# Nanobody designs against a HicB-like antitoxin domain

The target was the HicB-like antitoxin of toxin-antitoxin system domain-containing protein, from Bacteria.

Target sequence: MSYQINIVIEEDNDGFYAYCPQLEGCQSQGDSLEEAKQNINEAVELYIETLSEEEKQSLLQKKVTSAAARK

Starting nanobody, numbered sequentially from its first residue: QVQLQESGGGLVQAGGSLRLSCAASGRTFSLYGMGWFRQAPGKEREFVTAISATGRYTNYADSVKGRFTISRDNAKNTAYLQMNSLKPEDTAVYYCAGALFAFGKRASLFDYWGQGTQVTVSS

The two are predicted to dock like this:
Amino acid sequence: MSYQINIVIEEDNDGFYAYCPQLEGCQSQGDSLEEAKQNINEAVELYIETLSEEEKQSLLQKKVTSAAARK
Amino acid sequence: QVQLQESGGGLVQAGGSLRLSCAASGRTFSLYGMGWFRQAPGKEREFVTAISATGRYTNYADSVKGRFTISRDNAKNTAYLQMNSLKPEDTAVYYCAGALFAFGKRASLFDYWGQGTQVTVSS
Repeated sequence: MSYQINIVIEEDNDGFYAYCPQLEGCQSQGDSLEEAKQNINEAVELYIETLSEEEKQSLLQKKVTSAAARK
Repeated sequence: QVQLQESGGGLVQAGGSLRLSCAASGRTFSLYGMGWFRQAPGKEREFVTAISATGRYTNYADSVKGRFTISRDNAKNTAYLQMNSLKPEDTAVYYCAGALFAFGKRASLFDYWGQGTQVTVSS
């Protein structure tokens, strides 16, 4: 069974910052989009390997939706 | 949860070499990205190098590329920094840092820090 794990990548003057909203503390960064993606993927794999089967099932039930807020 | 202790610092002549070690105590060292940062007197702490949890990926500050090498031995719960061709501007306190489920260059990614070890490079 595969997991849909959502990744958010933020770009600023210092580079690309990646994190996973579904996994507390799972984060990485890189000097390019591709590097940040590469780095966060390793972090996600390690994180998933530490989860119990119950925790993994909880991830499968979560949905992440993005929306824009007006200011 | 990890506790980190640096060793291997000291006084060395310009052009010389030192090897720093960062011993980790606690469980699951293999889940941590590891980094080295340094702080010279009157300056802000700066990134030196980092290695991912598996050891597959590394980053180096431009100022140390080709001279410094980061490595890790997950069986020994230890990260290493080999410093070659040392320059007076490398003089600083060197800090080992750990980031659970994380890897990158920013200090804010690292939640666990050692006490630091002094490296002094004389001209």

Every structure here was computed, and every verdict on binding came from a predicted score for the interface; nothing was measured.

1. The first design carried L109E. Leu109 of the binder sat late in CDR3, where it packed against Gln27 and Gln29 of the target. The L109E replacement seemed to hurt binding, by prediction, and the parent was left unchanged. The model did not settle on a dependable position for Glu109, so no new contacts could be read. A likely reason is that a negative charge suited this spot poorly, where an uncharged side chain had been.

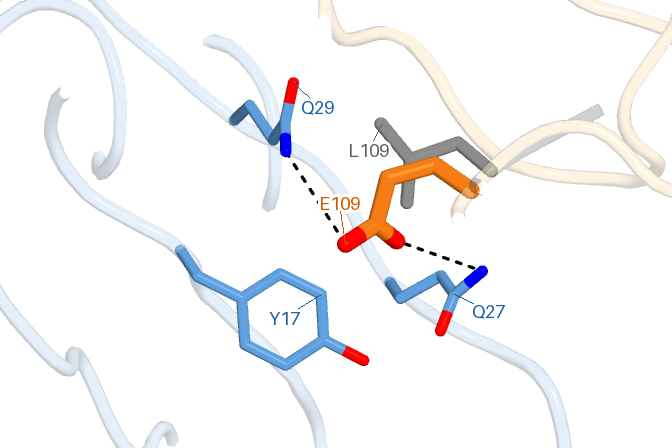
Close-up of L109E with target residues Tyr17, Gln27 and Gln29; the old side chain is gray, the new one orange and the target's residues blue. The close-ups each come from a single predicted structure, whose polar contacts are dashed; the text goes by what most predictions agree on, which may be fewer bonds.

2. The next design carried K105H. Lys105, in the middle of CDR3, formed a salt bridge with the target's Asp31, and its backbone hydrogen-bonded to Gln29. With K105H in place, the complex was predicted to stay about as strong as before, and the parent did not change. The contacts of His105 could not be read with confidence. Histidine can carry some positive charge, which may be why it was tolerated near an aspartate.

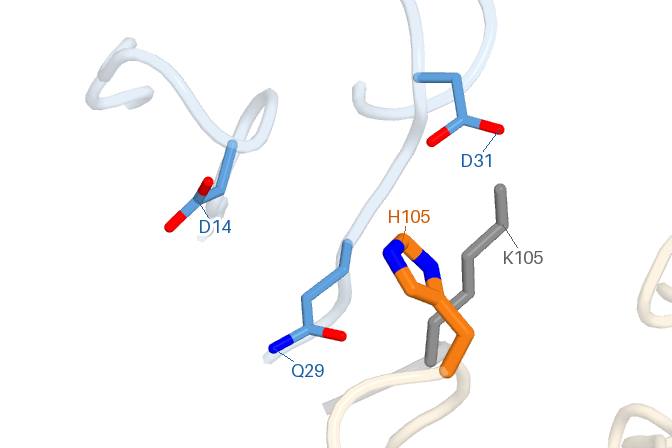
Close-up of K105H with target residues Asp14, Gln29 and Asp31.

3. This design carried L109G, which returned to the CDR3 leucine that packed against Gln27 and Gln29. For the L109G variant, predicted affinity was at parity with the parent, which was kept. No reliable contacts were available for Gly109. Since glycine has no side chain, the leucine's packing was probably not essential here. That makes the charge of L109E, rather than the loss of leucine, the likelier problem in the first design.

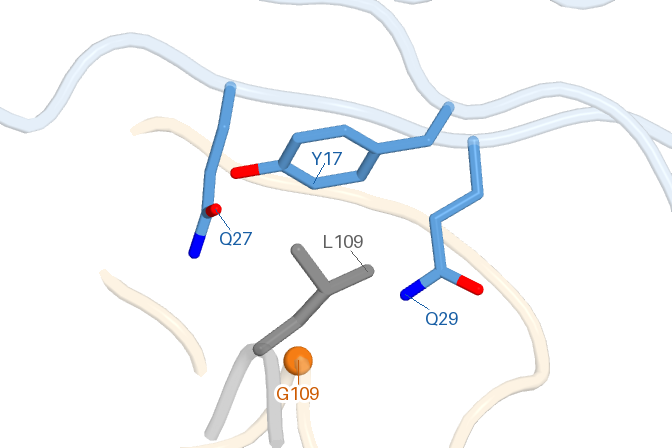
Close-up of L109G with target residues Tyr17, Gln27 and Gln29.

4. This design carried Y57F. Tyr57, in CDR2, packed against Gln38 and Glu42 on the target. Engineered into the parent, Y57F was predicted to preserve binding, and the parent stayed as it was. The new side chain was not placed confidently. Phenylalanine differs from tyrosine only in lacking the hydroxyl, so that group was probably not needed.

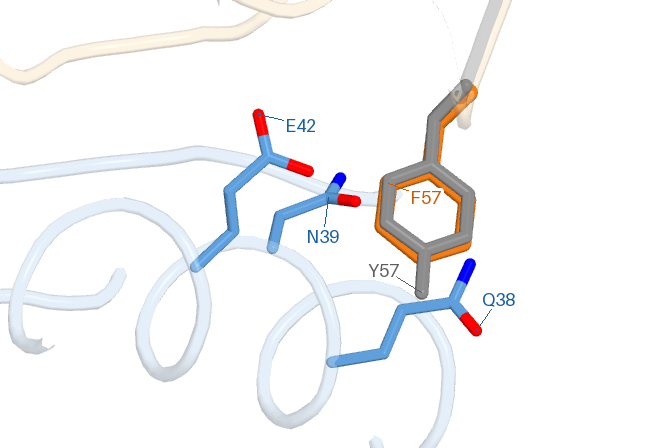
Close-up of Y57F with target residues Gln38, Asn39 and Glu42.

5. This design carried F101N. Phe101, in CDR3, packed against Leu46, Tyr47 and Thr50 of the target, while its backbone paired with the backbone of Gln27. The F101N replacement seemed to hurt binding, according to the prediction, and the parent was retained. Asn101 had no dependable modelled contacts. Asparagine is smaller and polar, and it probably could not replace the aromatic ring's packing.

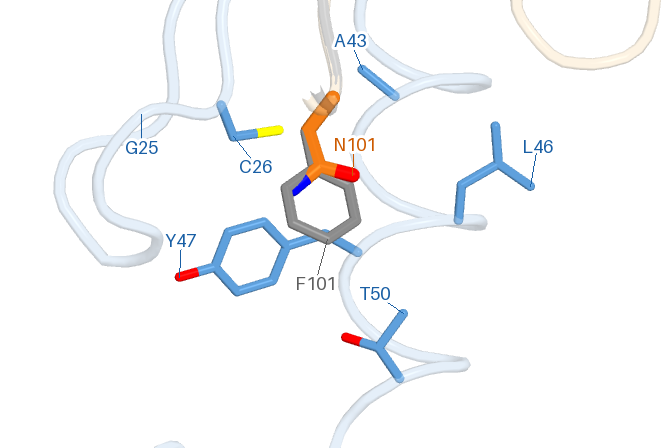
Close-up of F101N with target residues Gly25, Cys26, Ala43, Leu46, Tyr47 and Thr50.

6. This design carried L31R. Leu31, in CDR1, packed against Leu46 and Thr50, part of the same target surface that Phe101 used. Owing to L31R, the complex was predicted to weaken, and the parent remained in place. The model gave no trustworthy contacts for Arg31. A long, charged side chain was probably a poor substitute for a hydrophobic one beside Leu46.

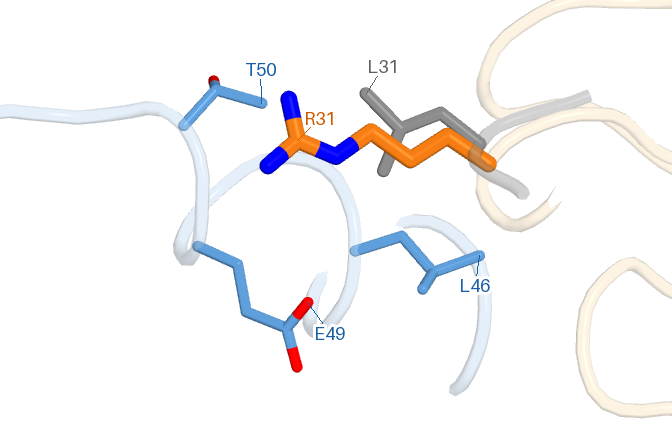
Close-up of L31R with target residues Leu46, Glu49 and Thr50.

7. This design carried Y57N, at the CDR2 tyrosine that packed against Gln38 and Glu42. For the Y57N variant, predicted affinity again matched that of the parent, which went forward unaltered. Where Asn57 settled was uncertain. Asparagine has no ring at all, so aromatic packing at this position was probably dispensable too.

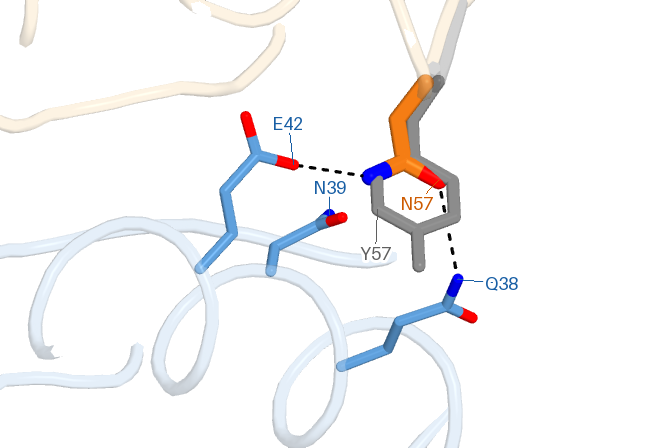
Close-up of Y57N with target residues Gln38, Asn39 and Glu42.

8. This design carried F101D, at the CDR3 phenylalanine that packed against Leu46, Tyr47 and Thr50 and paired through its backbone with Gln27. Engineered into the parent, F101D was predicted to loosen binding to the target, so the parent was kept. No contacts could be assigned to Asp101 with confidence. Aspartate removed the ring and brought a negative charge to a largely hydrophobic contact, which probably explains the drop.

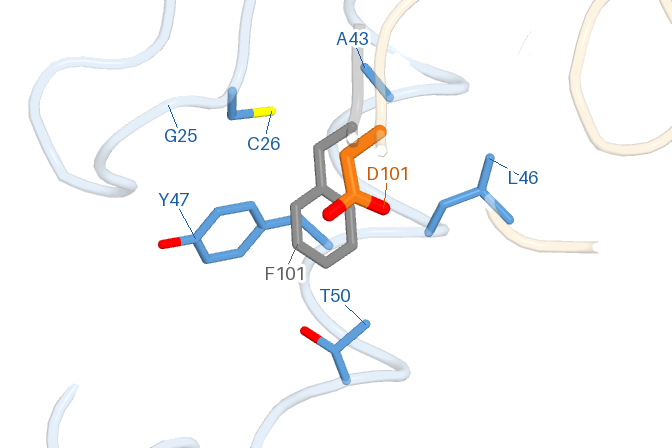
Close-up of F101D with target residues Gly25, Cys26, Ala43, Leu46, Tyr47 and Thr50.

9. This design carried F101I, a replacement of the same phenylalanine, with its packing on Leu46, Tyr47 and Thr50, by another hydrophobic residue. F101I seemed to hurt binding in the prediction, and the parent was unchanged. Ile101 was not placed reliably. Because isoleucine is hydrophobic but not aromatic, greasiness alone was apparently not enough; the size and flat shape of the ring probably mattered.

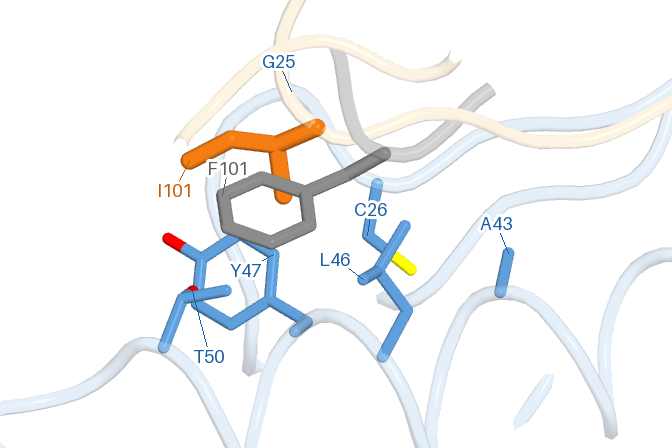
Close-up of F101I with target residues Gly25, Cys26, Ala43, Leu46, Tyr47 and Thr50.

10. This design carried Y57T, again in place of the CDR2 tyrosine that touched Gln38 and Glu42. With Y57T, the complex was predicted to hold as before, and the parent stayed the same. Here the new contact could be read: Thr57 hydrogen-bonded to the target's Asn39. That polar contact may have made up for the smaller side chain, in keeping with the tolerance seen at this position.

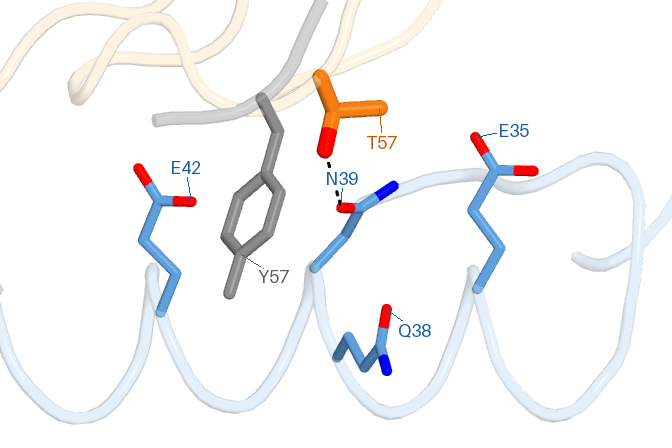
Close-up of Y57T with target residues Glu35, Gln38, Asn39 and Glu42.

11. This design carried D111S. Asp111, near the end of CDR3, had no steady contact with the target. For the D111S variant, the prediction was a large gain in affinity, and the design became the new parent. Ser111 made no steady target contact either, and the backbone hydrogen bond from the binder's Arg106 to Gln29 was lost. The contacts therefore do not explain the gain.

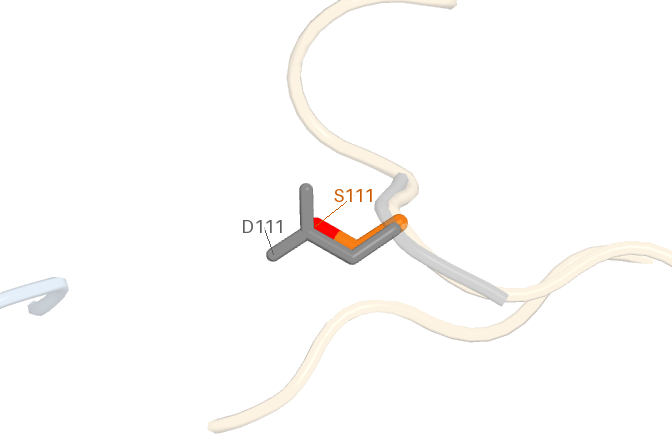
Close-up of D111S, with no target residue close enough to be drawn.

12. This design added L100A to the parent that now held Ser111. Leu100, in CDR3 next to Phe101, came only marginally near the target's Gly25. Engineered into that parent, L100A was predicted to loosen binding severely, and the parent was kept. Ala100 had no dependable contacts. The slight touch on Gly25 seems too small to account for such a loss, so the cause remains open.

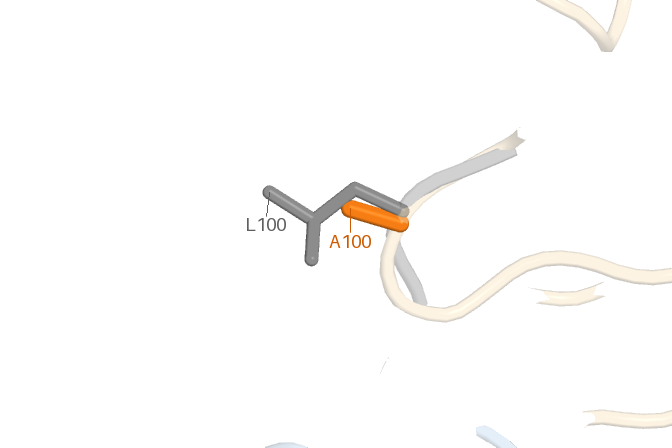
Close-up of L100A, with no target residue close enough to be drawn.

13. This design carried F101L, at the phenylalanine that still packed against Leu46, Tyr47 and Thr50 in the current parent. F101L seemed to hurt binding badly, by prediction, and the parent did not change. The contacts of Leu101 were too uncertain to read. Leucine, like isoleucine, is hydrophobic without a ring, so the result again suggests a need for an aromatic side chain.

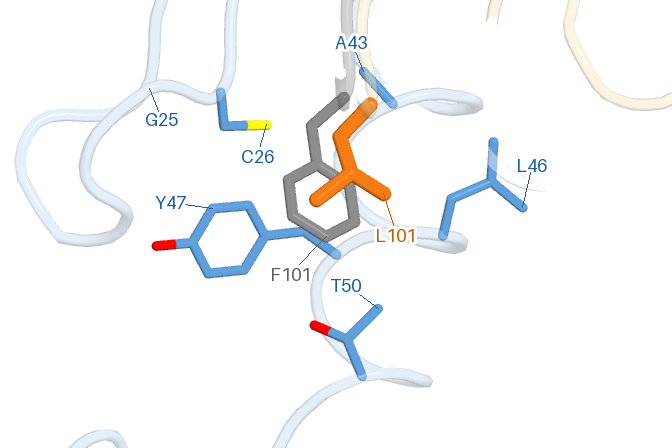
Close-up of F101L with target residues Gly25, Cys26, Ala43, Leu46, Tyr47 and Thr50.

14. This design carried A107E. Ala107, in CDR3, had no steady contact with the target. With A107E, the complex was predicted to strengthen, and the replacement was carried forward alongside Ser111. Glu107 also lacked any steady target contact, so the interface offers no explanation for the improvement.

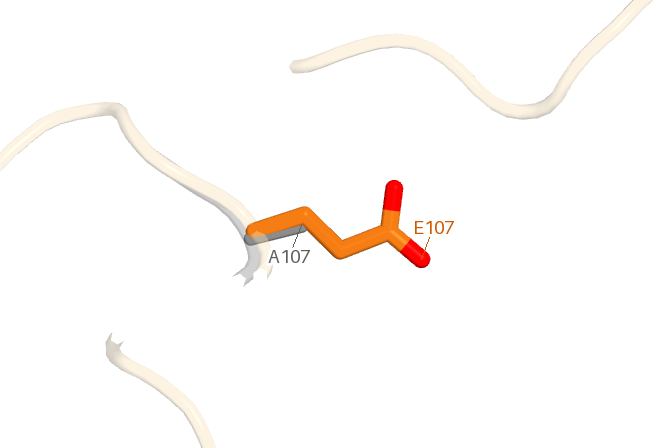
Close-up of A107E, with no target residue close enough to be drawn.

15. This design carried N59Y. Asn59, at the far end of CDR2, hydrogen-bonded to the target's Glu35. For the N59Y variant, the prediction was a gain in affinity, and the parent now held Tyr59, Glu107 and Ser111. Tyr59 kept a hydrogen bond to Glu35, added one to Asn39 and packed against Glu35. The larger side chain, with both a ring and a hydroxyl, probably gave more contact than asparagine could.

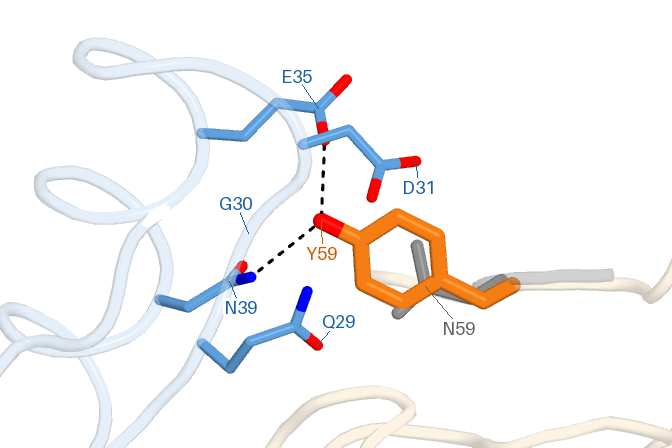
Close-up of N59Y with target residues Gln29, Gly30, Asp31, Glu35 and Asn39.

16. This design carried F103Y. Phe103, in CDR3, packed against Asn39, and its backbone hydrogen-bonded to Ser28 and paired with the backbone of Gln29. Engineered into the parent, F103Y was predicted to loosen binding by a wide margin, and the parent was retained. Tyr103 could not be placed with confidence. The only chemical difference is an added hydroxyl, so this site probably had little room for the extra polar group.

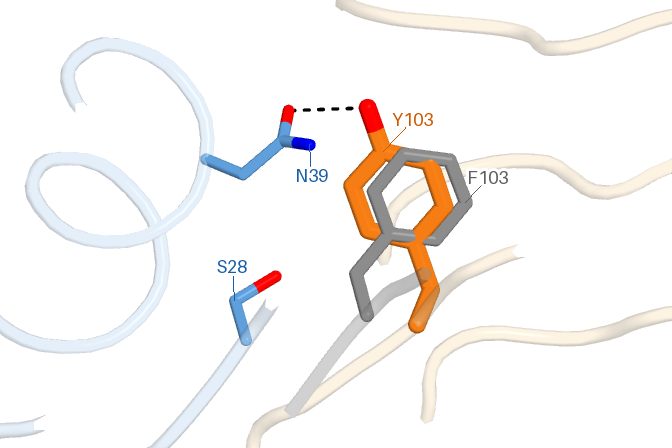
Close-up of F103Y with target residues Ser28 and Asn39.

17. This design carried R56S. Arg56, in CDR2, made no more than a glancing contact with Glu42. R56S seemed not to matter for predicted binding, and the parent went on unchanged. Ser56 kept a similarly slight contact with Glu42. The arginine's positive charge was probably contributing little, despite the acidic neighbor.

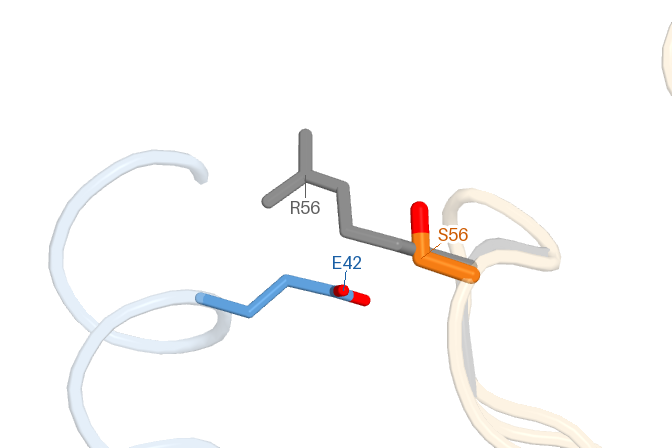
Close-up of R56S with target residue Glu42.

18. This design carried K105G, at the CDR3 lysine with a salt bridge to Asp31 and a backbone hydrogen bond to Gln29. Owing to K105G, the complex was predicted to weaken greatly, and the parent stayed in place. Gly105 had no reliably modelled contacts. Glycine cannot form the salt bridge, which is the likely reason for the loss; histidine, which can be positively charged, had been tolerated in the starting design.

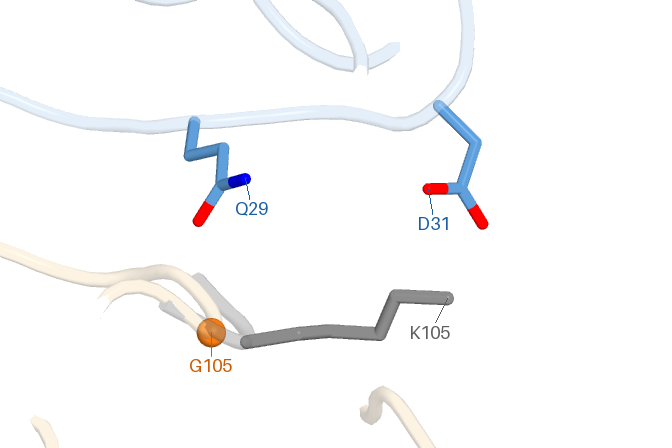
Close-up of K105G with target residues Gln29 and Asp31.

19. This design carried Y59T, at the CDR2 tyrosine that hydrogen-bonded to Glu35 and Asn39 and packed against Glu35. For the Y59T variant, the prediction was a large loss of affinity, and the parent was kept. Thr59 did little more than graze Glu35, and the contact with Asn39 was gone. Threonine was probably too small to keep what tyrosine had reached.

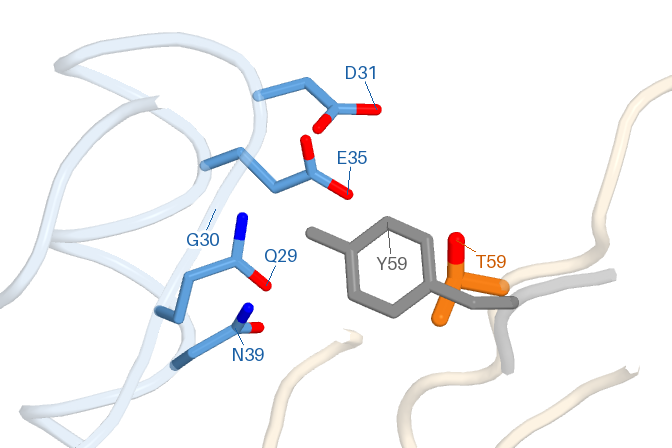
Close-up of Y59T with target residues Gln29, Gly30, Asp31, Glu35 and Asn39.

The best design overall was therefore the parent with N59Y/A107E/D111S, predicted to bind far better than the starting nanobody.

Final nanobody sequence: QVQLQESGGGLVQAGGSLRLSCAASGRTFSLYGMGWFRQAPGKEREFVTAISATGRYTYYADSVKGRFTISRDNAKNTAYLQMNSLKPEDTAVYYCAGALFAFGKRESLFSYWGQGTQVTVSS

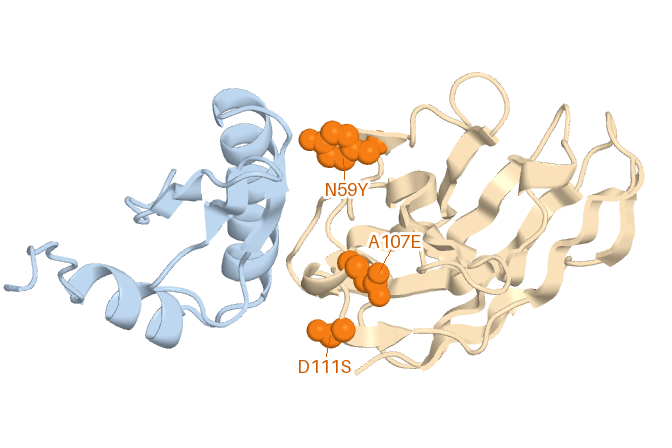
The whole final complex, with the target pale blue, the binder pale orange and the side chains that differ from the start shown as orange spheres.

## What this target wants from a binder

The predictions favor a CDR3 that lies along the target's Gln27 to Gln29 stretch, held largely by backbone hydrogen bonds, with an aromatic side chain reaching the helix at Leu46, Tyr47 and Thr50. Phe101 filled that role, and asparagine, aspartate, isoleucine and leucine were all predicted to be worse there. Phe103 was also best left alone, since even an added hydroxyl carried a large predicted cost. Position 31 favored a hydrophobic residue over arginine beside Leu46.

Position 105 appeared to want a side chain able to carry positive charge near Asp31: lysine served, histidine held level and glycine did not, though the last two were tried in different parents. At position 59, tyrosine was favored over both asparagine and threonine, consistent with its contacts to Glu35 and Asn39. Position 109 tolerated glycine but not glutamate, so a negative charge is the thing to avoid there.

Positions 56 and 57 were forgiving and offer freedom for other goals. Leu100 looked important, and A107E and D111S looked helpful, but target contacts explain none of these three results. They are best treated as observations about this binder rather than rules about the target. Ser52, Ala53, Thr54 and Arg106 also touched the target in the final model, but no replacement tested them.